Side-chain changes in a minibinder against a von Willebrand factor A domain-containing protein 5A-like target

A glutamate stood out on the target surface, with arginines from the binder pairing with its charge and nonpolar side chains resting against it. It belonged to von Willebrand factor A domain-containing protein 5A-like, from Clupeocephala, of which the sequence below may represent a single domain. The binder was a 94-residue miniprotein.

Target sequence: DPLLQLVSLQKASGSWRLDEDLAAVLGKTKEEVEKAKPKLVWASILALIWLHGFKMDAKEEWELLSMKAASWIKAQNPCQSDCVEAGNKLLGCSVKKEALSL

Starting design: SNLNPAEKANQKEIRKLFRKLKKAAKILKPLLIKGRKKKYISEKTFRLLSKIRRDAMKKAKKVVKARPSKRGVRMMIIFVRTVQDDVQDVRNAQ

This is the structural model for those sequences.
């Protein structure tokens, strides 16, 4: 179950590590996800885009953990617009930055 | 009740996970109070994790009352993980 796999990879801080396990959940290779972006928040933004782009019908299940992820991202660096655009392109989604609560 | 065998198995698992969630939530509350008082967690973190604790319990109670399903089991697994992660997060900040 990709949703449960994604949840299991989330760190206690609310963030995700950019690694092979995350890439597999996203249906990508590690190389595809490691493109030049701020590494600290990139994986977590991808996870949020994936949730909103592909798992909206299960939102009630993941919305609490997404709140923690968004809080963590904002604490690192609030200027994330180009990461959201790049993540949408990578994952084939059209998730608006506002929907991510960033 | 008129639950079929799969629903009865799901109910058993949901109740087990709810006990785990209650345990984690009970552990988390005093950790949050201590972390705020000792200032190793911020006021913002205190409010966020307190909200998550309350909302997880509220959502879990609805799952327990609803007809037991595989989706309900999955929701409970996630709620338990979420609150357990919060416990770990506050301990790590100490």
């Amino acid at each position: 179950d990709p949703l449960l796999q994604l949840v299991s990879l989330q760190k206690a801080s609310g963030s995700w590590r950019l690694d092979e396990d995350l890439a597999a959940v996203l249906g990508k290779t590690k190389e595809e996800v490691e493109k030049a972006k701020p590494k600290l928040v990139w994986a977590s933004i991808l996870a949020l885009i994936w949730l909103h782009g592909f798992k909206m019908d299960a939102k009630e299940e993941w919305e609490l953990l997404s709140m923690k992820a968004a809080s963590w991202i904002k604490a690192q660096n609030p200027c994330q617009s180009d990461c959201v655009e790049a993540g949408n392109k990578l994952l084939g989604c059209s998730v608006k930055k506002e929907a991510l609560s960033l | 009740s008129n639950l079929n065998p799969a629903e009865k198995a799901n109910q058993k698992e949901i109740r087990k996970l709810f006990r785990k969630l209650k345990k984690a939530a009970k552990i988390l509350k005093p950790l949050l109070i201590k972390g705020r008082k000792k200032k190793y967690i911020s006021e913002k973190t205190f409010r966020l994790l307190s909200k998550i604790r309350r909302d997880a319990m509220k959502k879990a109670k609805k799952v327990v009352k609803a007809r037991p399903s595989k989706r309900g089991v999955r929701m409970m697994i996630i709620f338990v993980r979420t609150v357990q992660d919060d416990v770990q997060d506050v301990r790590n900040a100490q």

All structures and binding outcomes here were computed, and none was checked by experiment.

The glutamate, Glu61, lay in a target helix that also presented Glu60, Glu63, Leu64, Leu65, Met67 and Lys68. A second target helix supplied Leu3, Leu4, Val7 and Ser8, followed by a loop containing Gln10 and Ala12. Helix 2 of the binder ran along the stretch from Glu63 to Lys68, while helix 3 reached both target helices and the loop. Each step made one change to the working design, meaning the best variant up to that point.

Step 1. Leu48Pro replaced a leucine in binder helix 2 that rested against target Met67. The change was predicted to weaken binding and was dropped. No reliable model of the complex emerged, but proline lacks the amide hydrogen needed for helical hydrogen bonding, so it may have distorted the helix as well as removing a nonpolar contact.

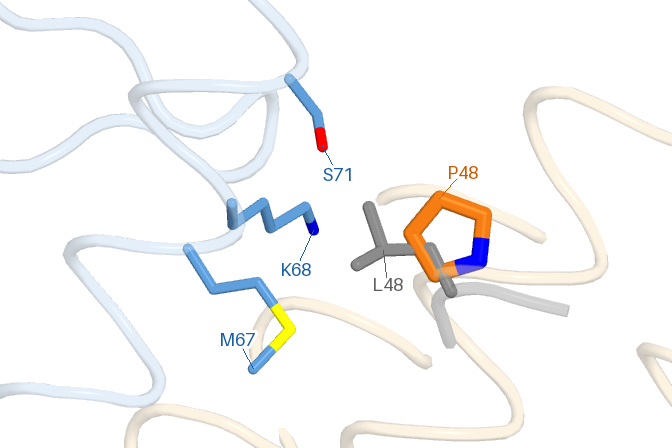
Leu48Pro, with the old side chain in gray, the new one in orange, and target Met67, Lys68 and Ser71 in blue. Each close-up shows one of several predicted models, with close polar atoms joined by dashes; the text counts only contacts that most of the models share.

Step 2. Binder Ile78, in helix 3, lay against target Leu3, Leu4, Val7 and Glu61. Ile78Lys was predicted to weaken binding greatly, and isoleucine stayed. The variant could not be placed on the target with confidence. A likely cost was putting a charge among nonpolar side chains, which the nearby glutamate apparently could not offset.

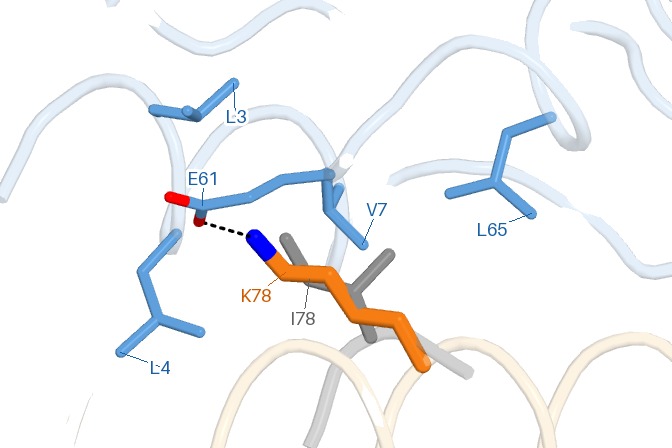
Ile78Lys beside target Leu3, Leu4, Val7, Glu61 and Leu65.

Step 3. Leu48Met exchanged the binder's branched leucine next to target Met67 for a longer, unbranched side chain. Predicted binding weakened, so the change was discarded. The new contacts were uncertain. Since methionine is also nonpolar and suits helices, the result suggested that leucine's shape or lower flexibility mattered.

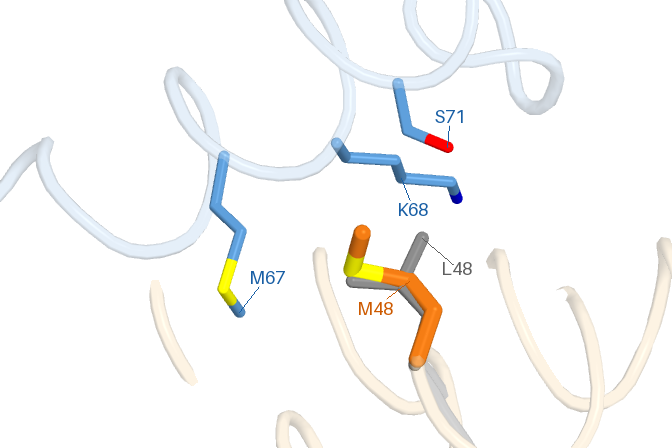
Leu48Met with target Met67, Lys68 and Ser71.

Step 4. Asp89Tyr altered a binder helix 3 residue that touched target Ala12 and formed a salt bridge with Lys68. Predicted binding was essentially unchanged, and aspartate was retained. Tyrosine gave up the salt bridge and lay against target Ala12 and Ser13. Elsewhere, binder Ile52 gained contact with target Leu64 and Lys68, and binder Ile78 with Leu65, while binder Leu49 lost touch with Lys68. These gains and losses may have cancelled.

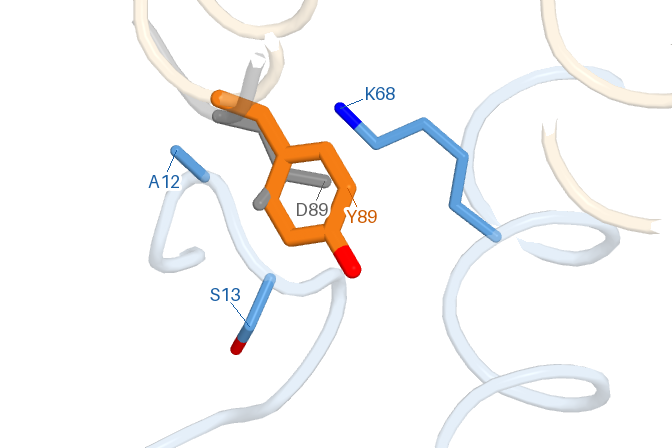
Asp89Tyr near target Ala12, Ser13 and Lys68.

Step 5. Arg74, in binder helix 3, formed salt bridges with target Asp1 and Glu61 and leaned on Leu4. The change Arg74Tyr was predicted to weaken binding and was not kept. No dependable arrangement of the complex was obtained, but a neutral ring cannot form salt bridges, so the loss of charge pairing was a plausible cause.

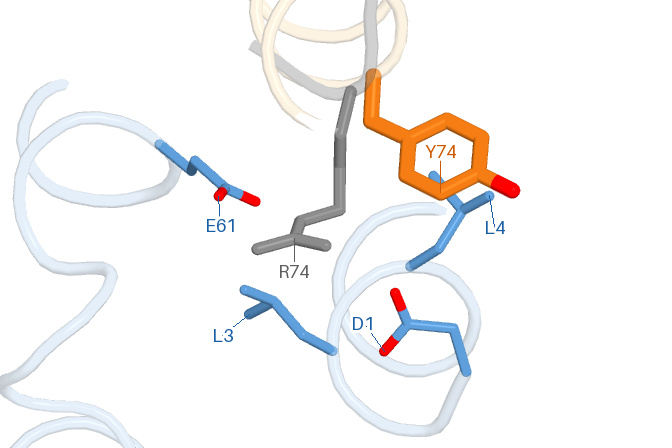
Arg74Tyr with target Asp1, Leu3, Leu4 and Glu61.

Step 6. Ile52Trp enlarged a binder helix 2 residue that only grazed target Leu64, Met67 and Lys68. A large weakening of binding was predicted, and the working design kept isoleucine. The tryptophan's position remained uncertain. Light contact need not mean spare room, and the rigid indole ring may have been too large for the gap between the helices.

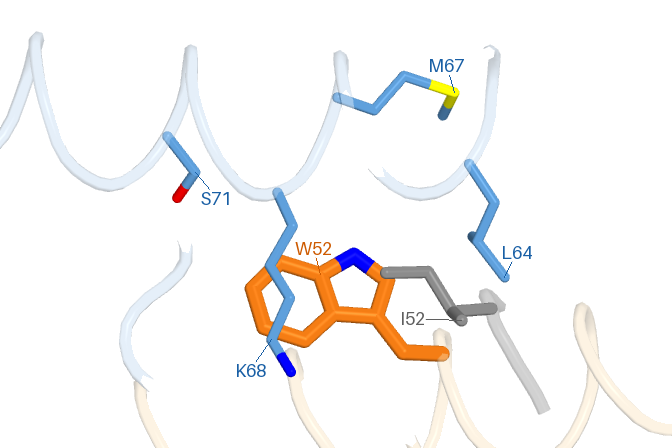
Ile52Trp facing target Leu64, Met67, Lys68 and Ser71.

Step 7. Thr82Trp put the same large ring in binder helix 3, where threonine had brushed target Leu64 and Leu65. The change was predicted to weaken binding and was set aside. Without a trustworthy model the cause could only be inferred, but crowding against the target helix again seemed likely.

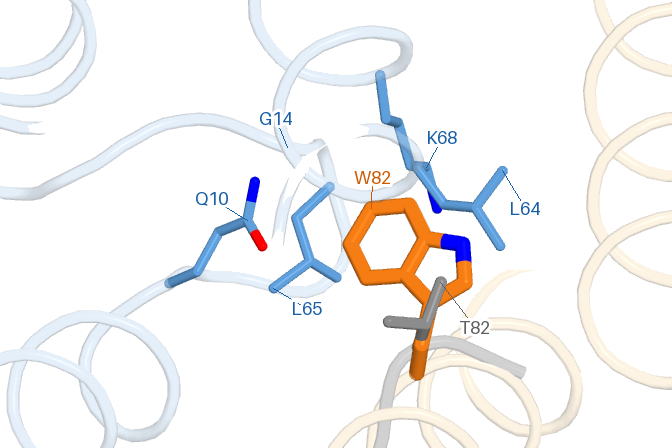
Thr82Trp among target Gln10, Gly14, Leu64, Leu65 and Lys68.

Step 8. Binder Arg81, in helix 3, touched target Ser8 and hydrogen-bonded to the backbone of Ser8 and Gln10. Arg81Lys was predicted to strengthen binding greatly, and it entered the working design. Lysine bonded to the backbone of target Val7 and Gln10 and lay against Val7 and Ser8, while binder Ile77 gained contact with target Leu4. Backbone carbonyls at the end of a helix often lack partners and welcome a positive hydrogen-bond donor. Lysine's compact ammonium group probably fitted this site better than arginine's broad guanidinium group.

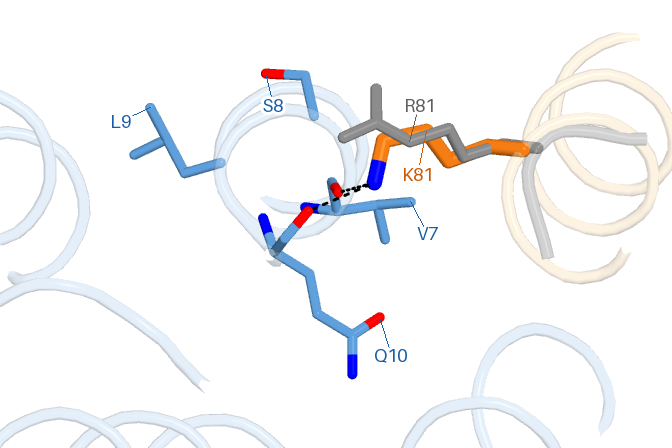
Arg81Lys beside target Val7, Ser8, Leu9 and Gln10.

Step 9. With Lys81 in place, Leu48Asn substituted a polar amide for the binder leucine that touched target Met67. Binding was predicted to weaken, so leucine remained. Asparagine formed a hydrogen bond to target Ser71 but no longer contacted Met67. A bond that competes with water was probably poor compensation for leucine's nonpolar fit.

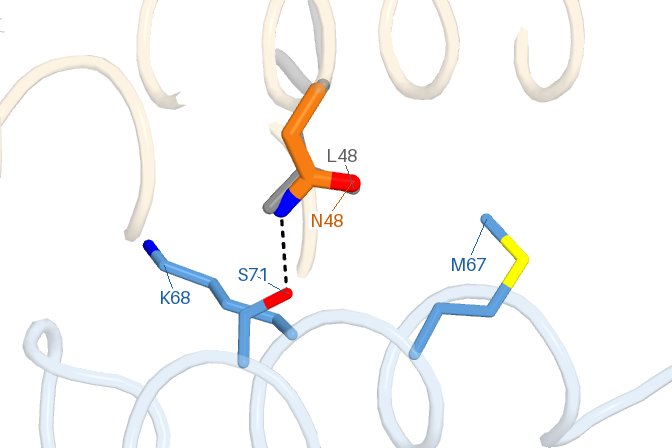
Leu48Asn near target Met67, Lys68 and Ser71.

Step 10. Asp86Met removed the charge from a binder helix 3 residue that lay against target Lys68 and formed a salt bridge with it. The change made little difference to predicted binding and was not adopted. Methionine still touched Lys68, and binder Ile52 gained contact with target Met67. Nonpolar contact, perhaps along the lysine's hydrocarbon stem, seemed able to stand in for the ion pair.

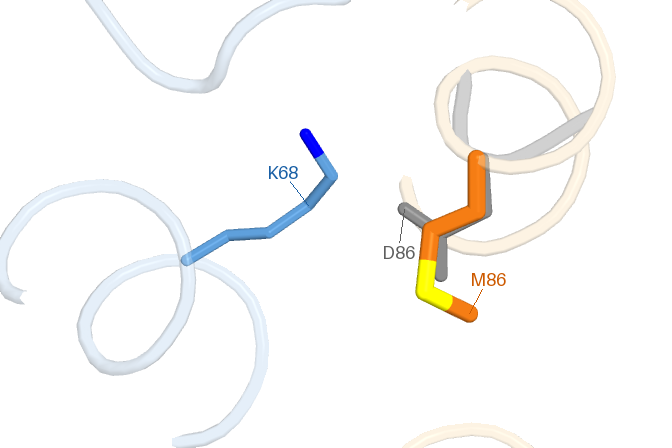
Asp86Met next to target Lys68.

Step 11. Ile78Lys was made again, now in the binder carrying Lys81, where isoleucine still contacted target Leu3, Leu4, Val7 and Glu61. Once more it was predicted to weaken binding severely, and it was rejected. As in step 2, no convincing bound arrangement was found. The repetition suggested that the penalty came from the nonpolar surroundings, whichever basic residue occupied position 81.

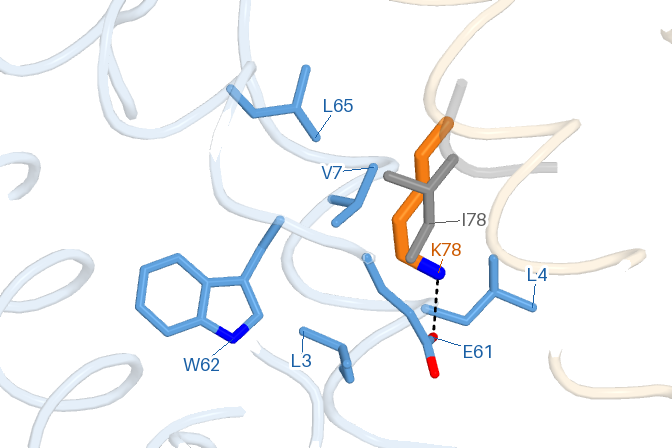
Ile78Lys with target Leu3, Leu4, Val7, Glu61, Trp62 and Leu65.

Step 12. Asp55Ala shortened a binder helix 2 side chain that rested on target Leu64. Predicted binding held about level, and the working design kept aspartate. Alanine also reached Leu64, which implied that the carboxylate added little beside this nonpolar partner.

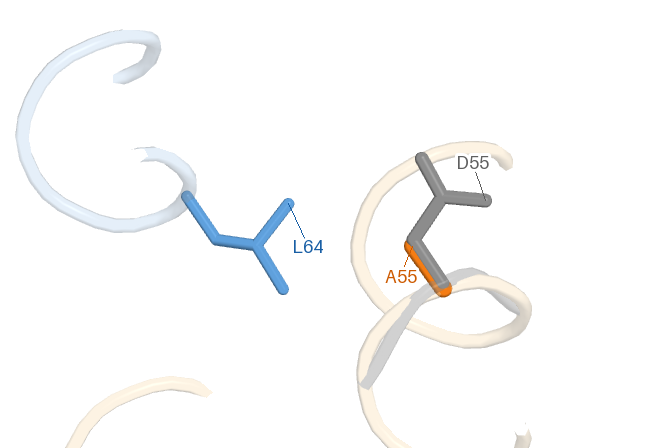
Asp55Ala opposite target Leu64.

Step 13. Binder Met75, in helix 3, lay across target Glu60 and Glu61. Met75Leu was predicted to weaken binding and went no further. Leucine touched the same glutamates, and binder Arg71 gained a salt bridge with Glu60, but binder Ile77 lost contact with target Leu4 and binder Ile78 with Leu3. The branched side chain may have been harder to accommodate, easing helix 3 away from the nonpolar patch.

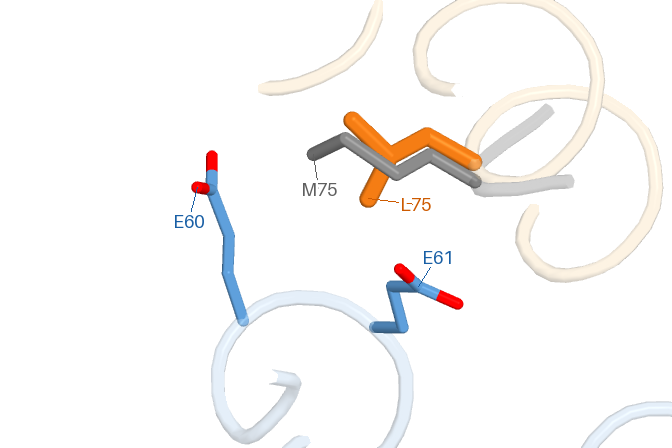
Met75Leu beside target Glu60 and Glu61.

Step 14. Arg71Phe replaced a binder helix 3 arginine that formed a salt bridge with target Glu61. No appreciable shift in binding was predicted, and arginine stayed. Phenylalanine made only glancing contact with Glu61. The lost salt bridge was apparently worth little, perhaps because binder Arg74 also paired with that glutamate.

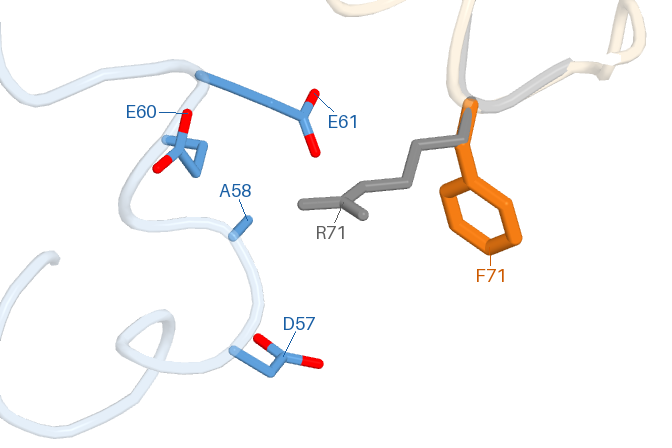
Arg71Phe near target Asp57, Ala58, Glu60 and Glu61.

Step 15. Ile78Val trimmed one carbon from the binder side chain that contacted target Leu3, Leu4, Val7 and Glu61. This was predicted to weaken binding, and isoleucine was retained. Valine kept only the contact with Val7. Nonpolar character alone therefore seemed insufficient, and the position probably also needed isoleucine's reach.

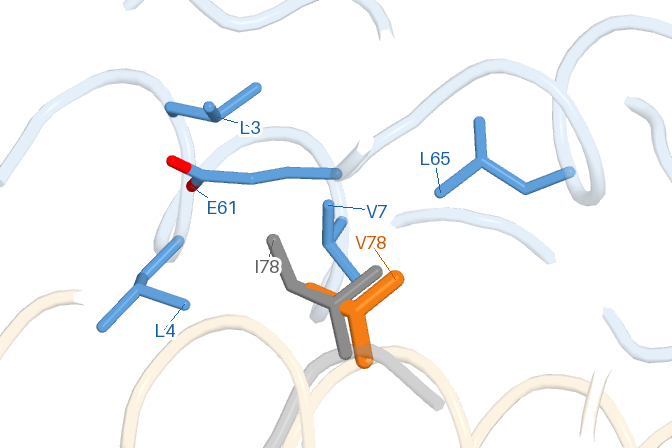
Ile78Val among target Leu3, Leu4, Val7, Glu61 and Leu65.

Step 16. Arg71Gln put a neutral amide in place of the binder arginine paired with target Glu61. It left predicted binding much as before and was not carried forward. Glutamine formed a hydrogen bond to Glu61. Together with step 14, this suggested a tolerant position where charged, polar and aromatic residues served about equally.

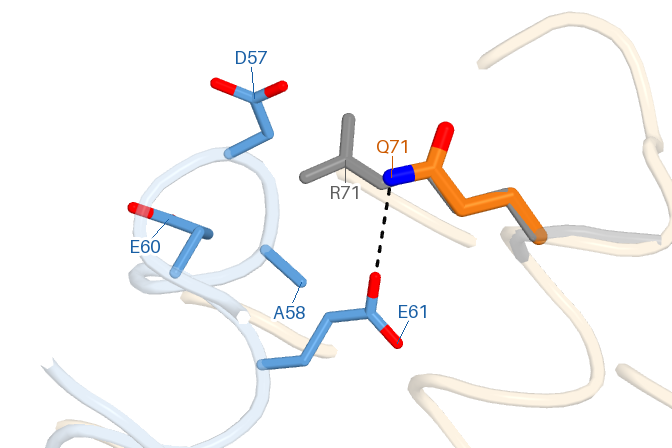
Arg71Gln with target Asp57, Ala58, Glu60 and Glu61.

Step 17. Asp85Ala shortened a binder helix 3 residue that touched Ala12 in the target loop. The change was predicted to weaken binding sharply and was discarded. Alanine still touched Ala12, although binder Met75 lost contact with target Glu60. These contacts did not explain so large an effect.

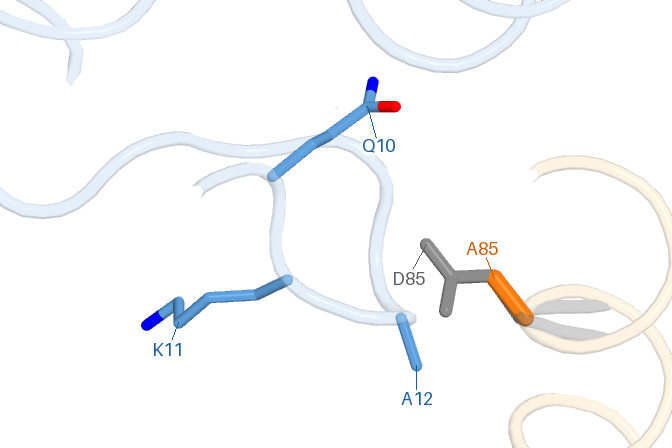
Asp85Ala facing target Gln10, Lys11 and Ala12.

Step 18. Met75Gly removed the binder side chain that lay across target Glu60 and Glu61. The change was predicted to strengthen binding and joined the working design. The glycine backbone hydrogen-bonded to Glu61. Binder Lys59 gained a salt bridge with target Glu60 and a hydrogen bond to its backbone, and binder Arg71 gained a salt bridge with target Asp57. Glycine usually costs helix stability, but here it may have let polar groups approach an acidic surface that methionine and leucine obstructed.

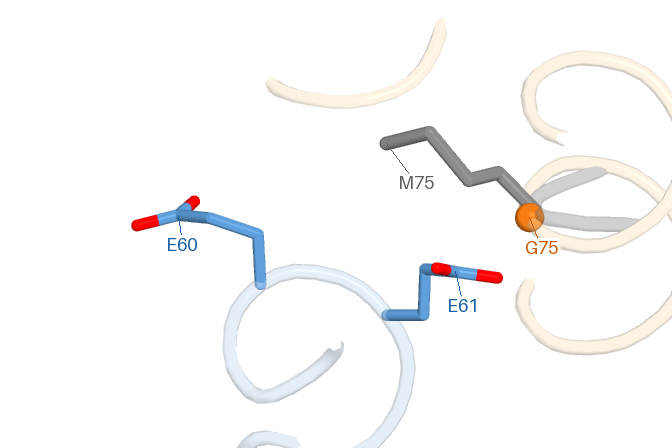
Met75Gly beside target Glu60 and Glu61.

The best design overall carried Arg81Lys and Met75Gly. It was predicted to bind far more strongly than the starting design, and its interface was modelled with confidence.

Final design: SNLNPAEKANQKEIRKLFRKLKKAAKILKPLLIKGRKKKYISEKTFRLLSKIRRDAMKKAKKVVKARPSKRGVRGMIIFVKTVQDDVQDVRNAQ

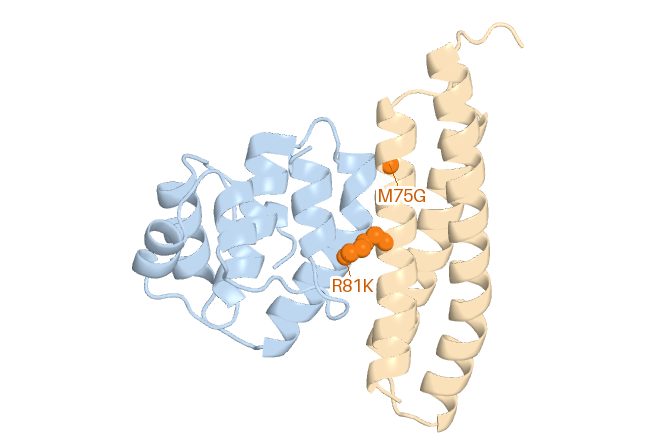
The final complex, with the target in pale blue, the binder in pale orange, and the changes Met75Gly and Arg81Lys marked by orange spheres.

The predictions favored a binder anchored through helix 3. Position 78 needed a nonpolar side chain long enough to span target Leu3, Leu4 and Val7, with isoleucine ahead of valine and far ahead of lysine. Lysine was preferred at position 81, against the target backbone at Val7 and Gln10, and glycine at position 75, beside target Glu61. The predictions also favored keeping binder Arg74 for target Asp1 and Glu61, binder Leu48 in helix 2 for target Met67, and binder Asp85 for reasons that remained unclear. Binder positions 55, 71, 86 and 89 each tolerated the loss of their charge. The changes to avoid, by these predictions, were tryptophan at 52 or 82, lysine or valine at 78, leucine at 75, tyrosine at 74, alanine at 85, and proline, methionine or asparagine at 48.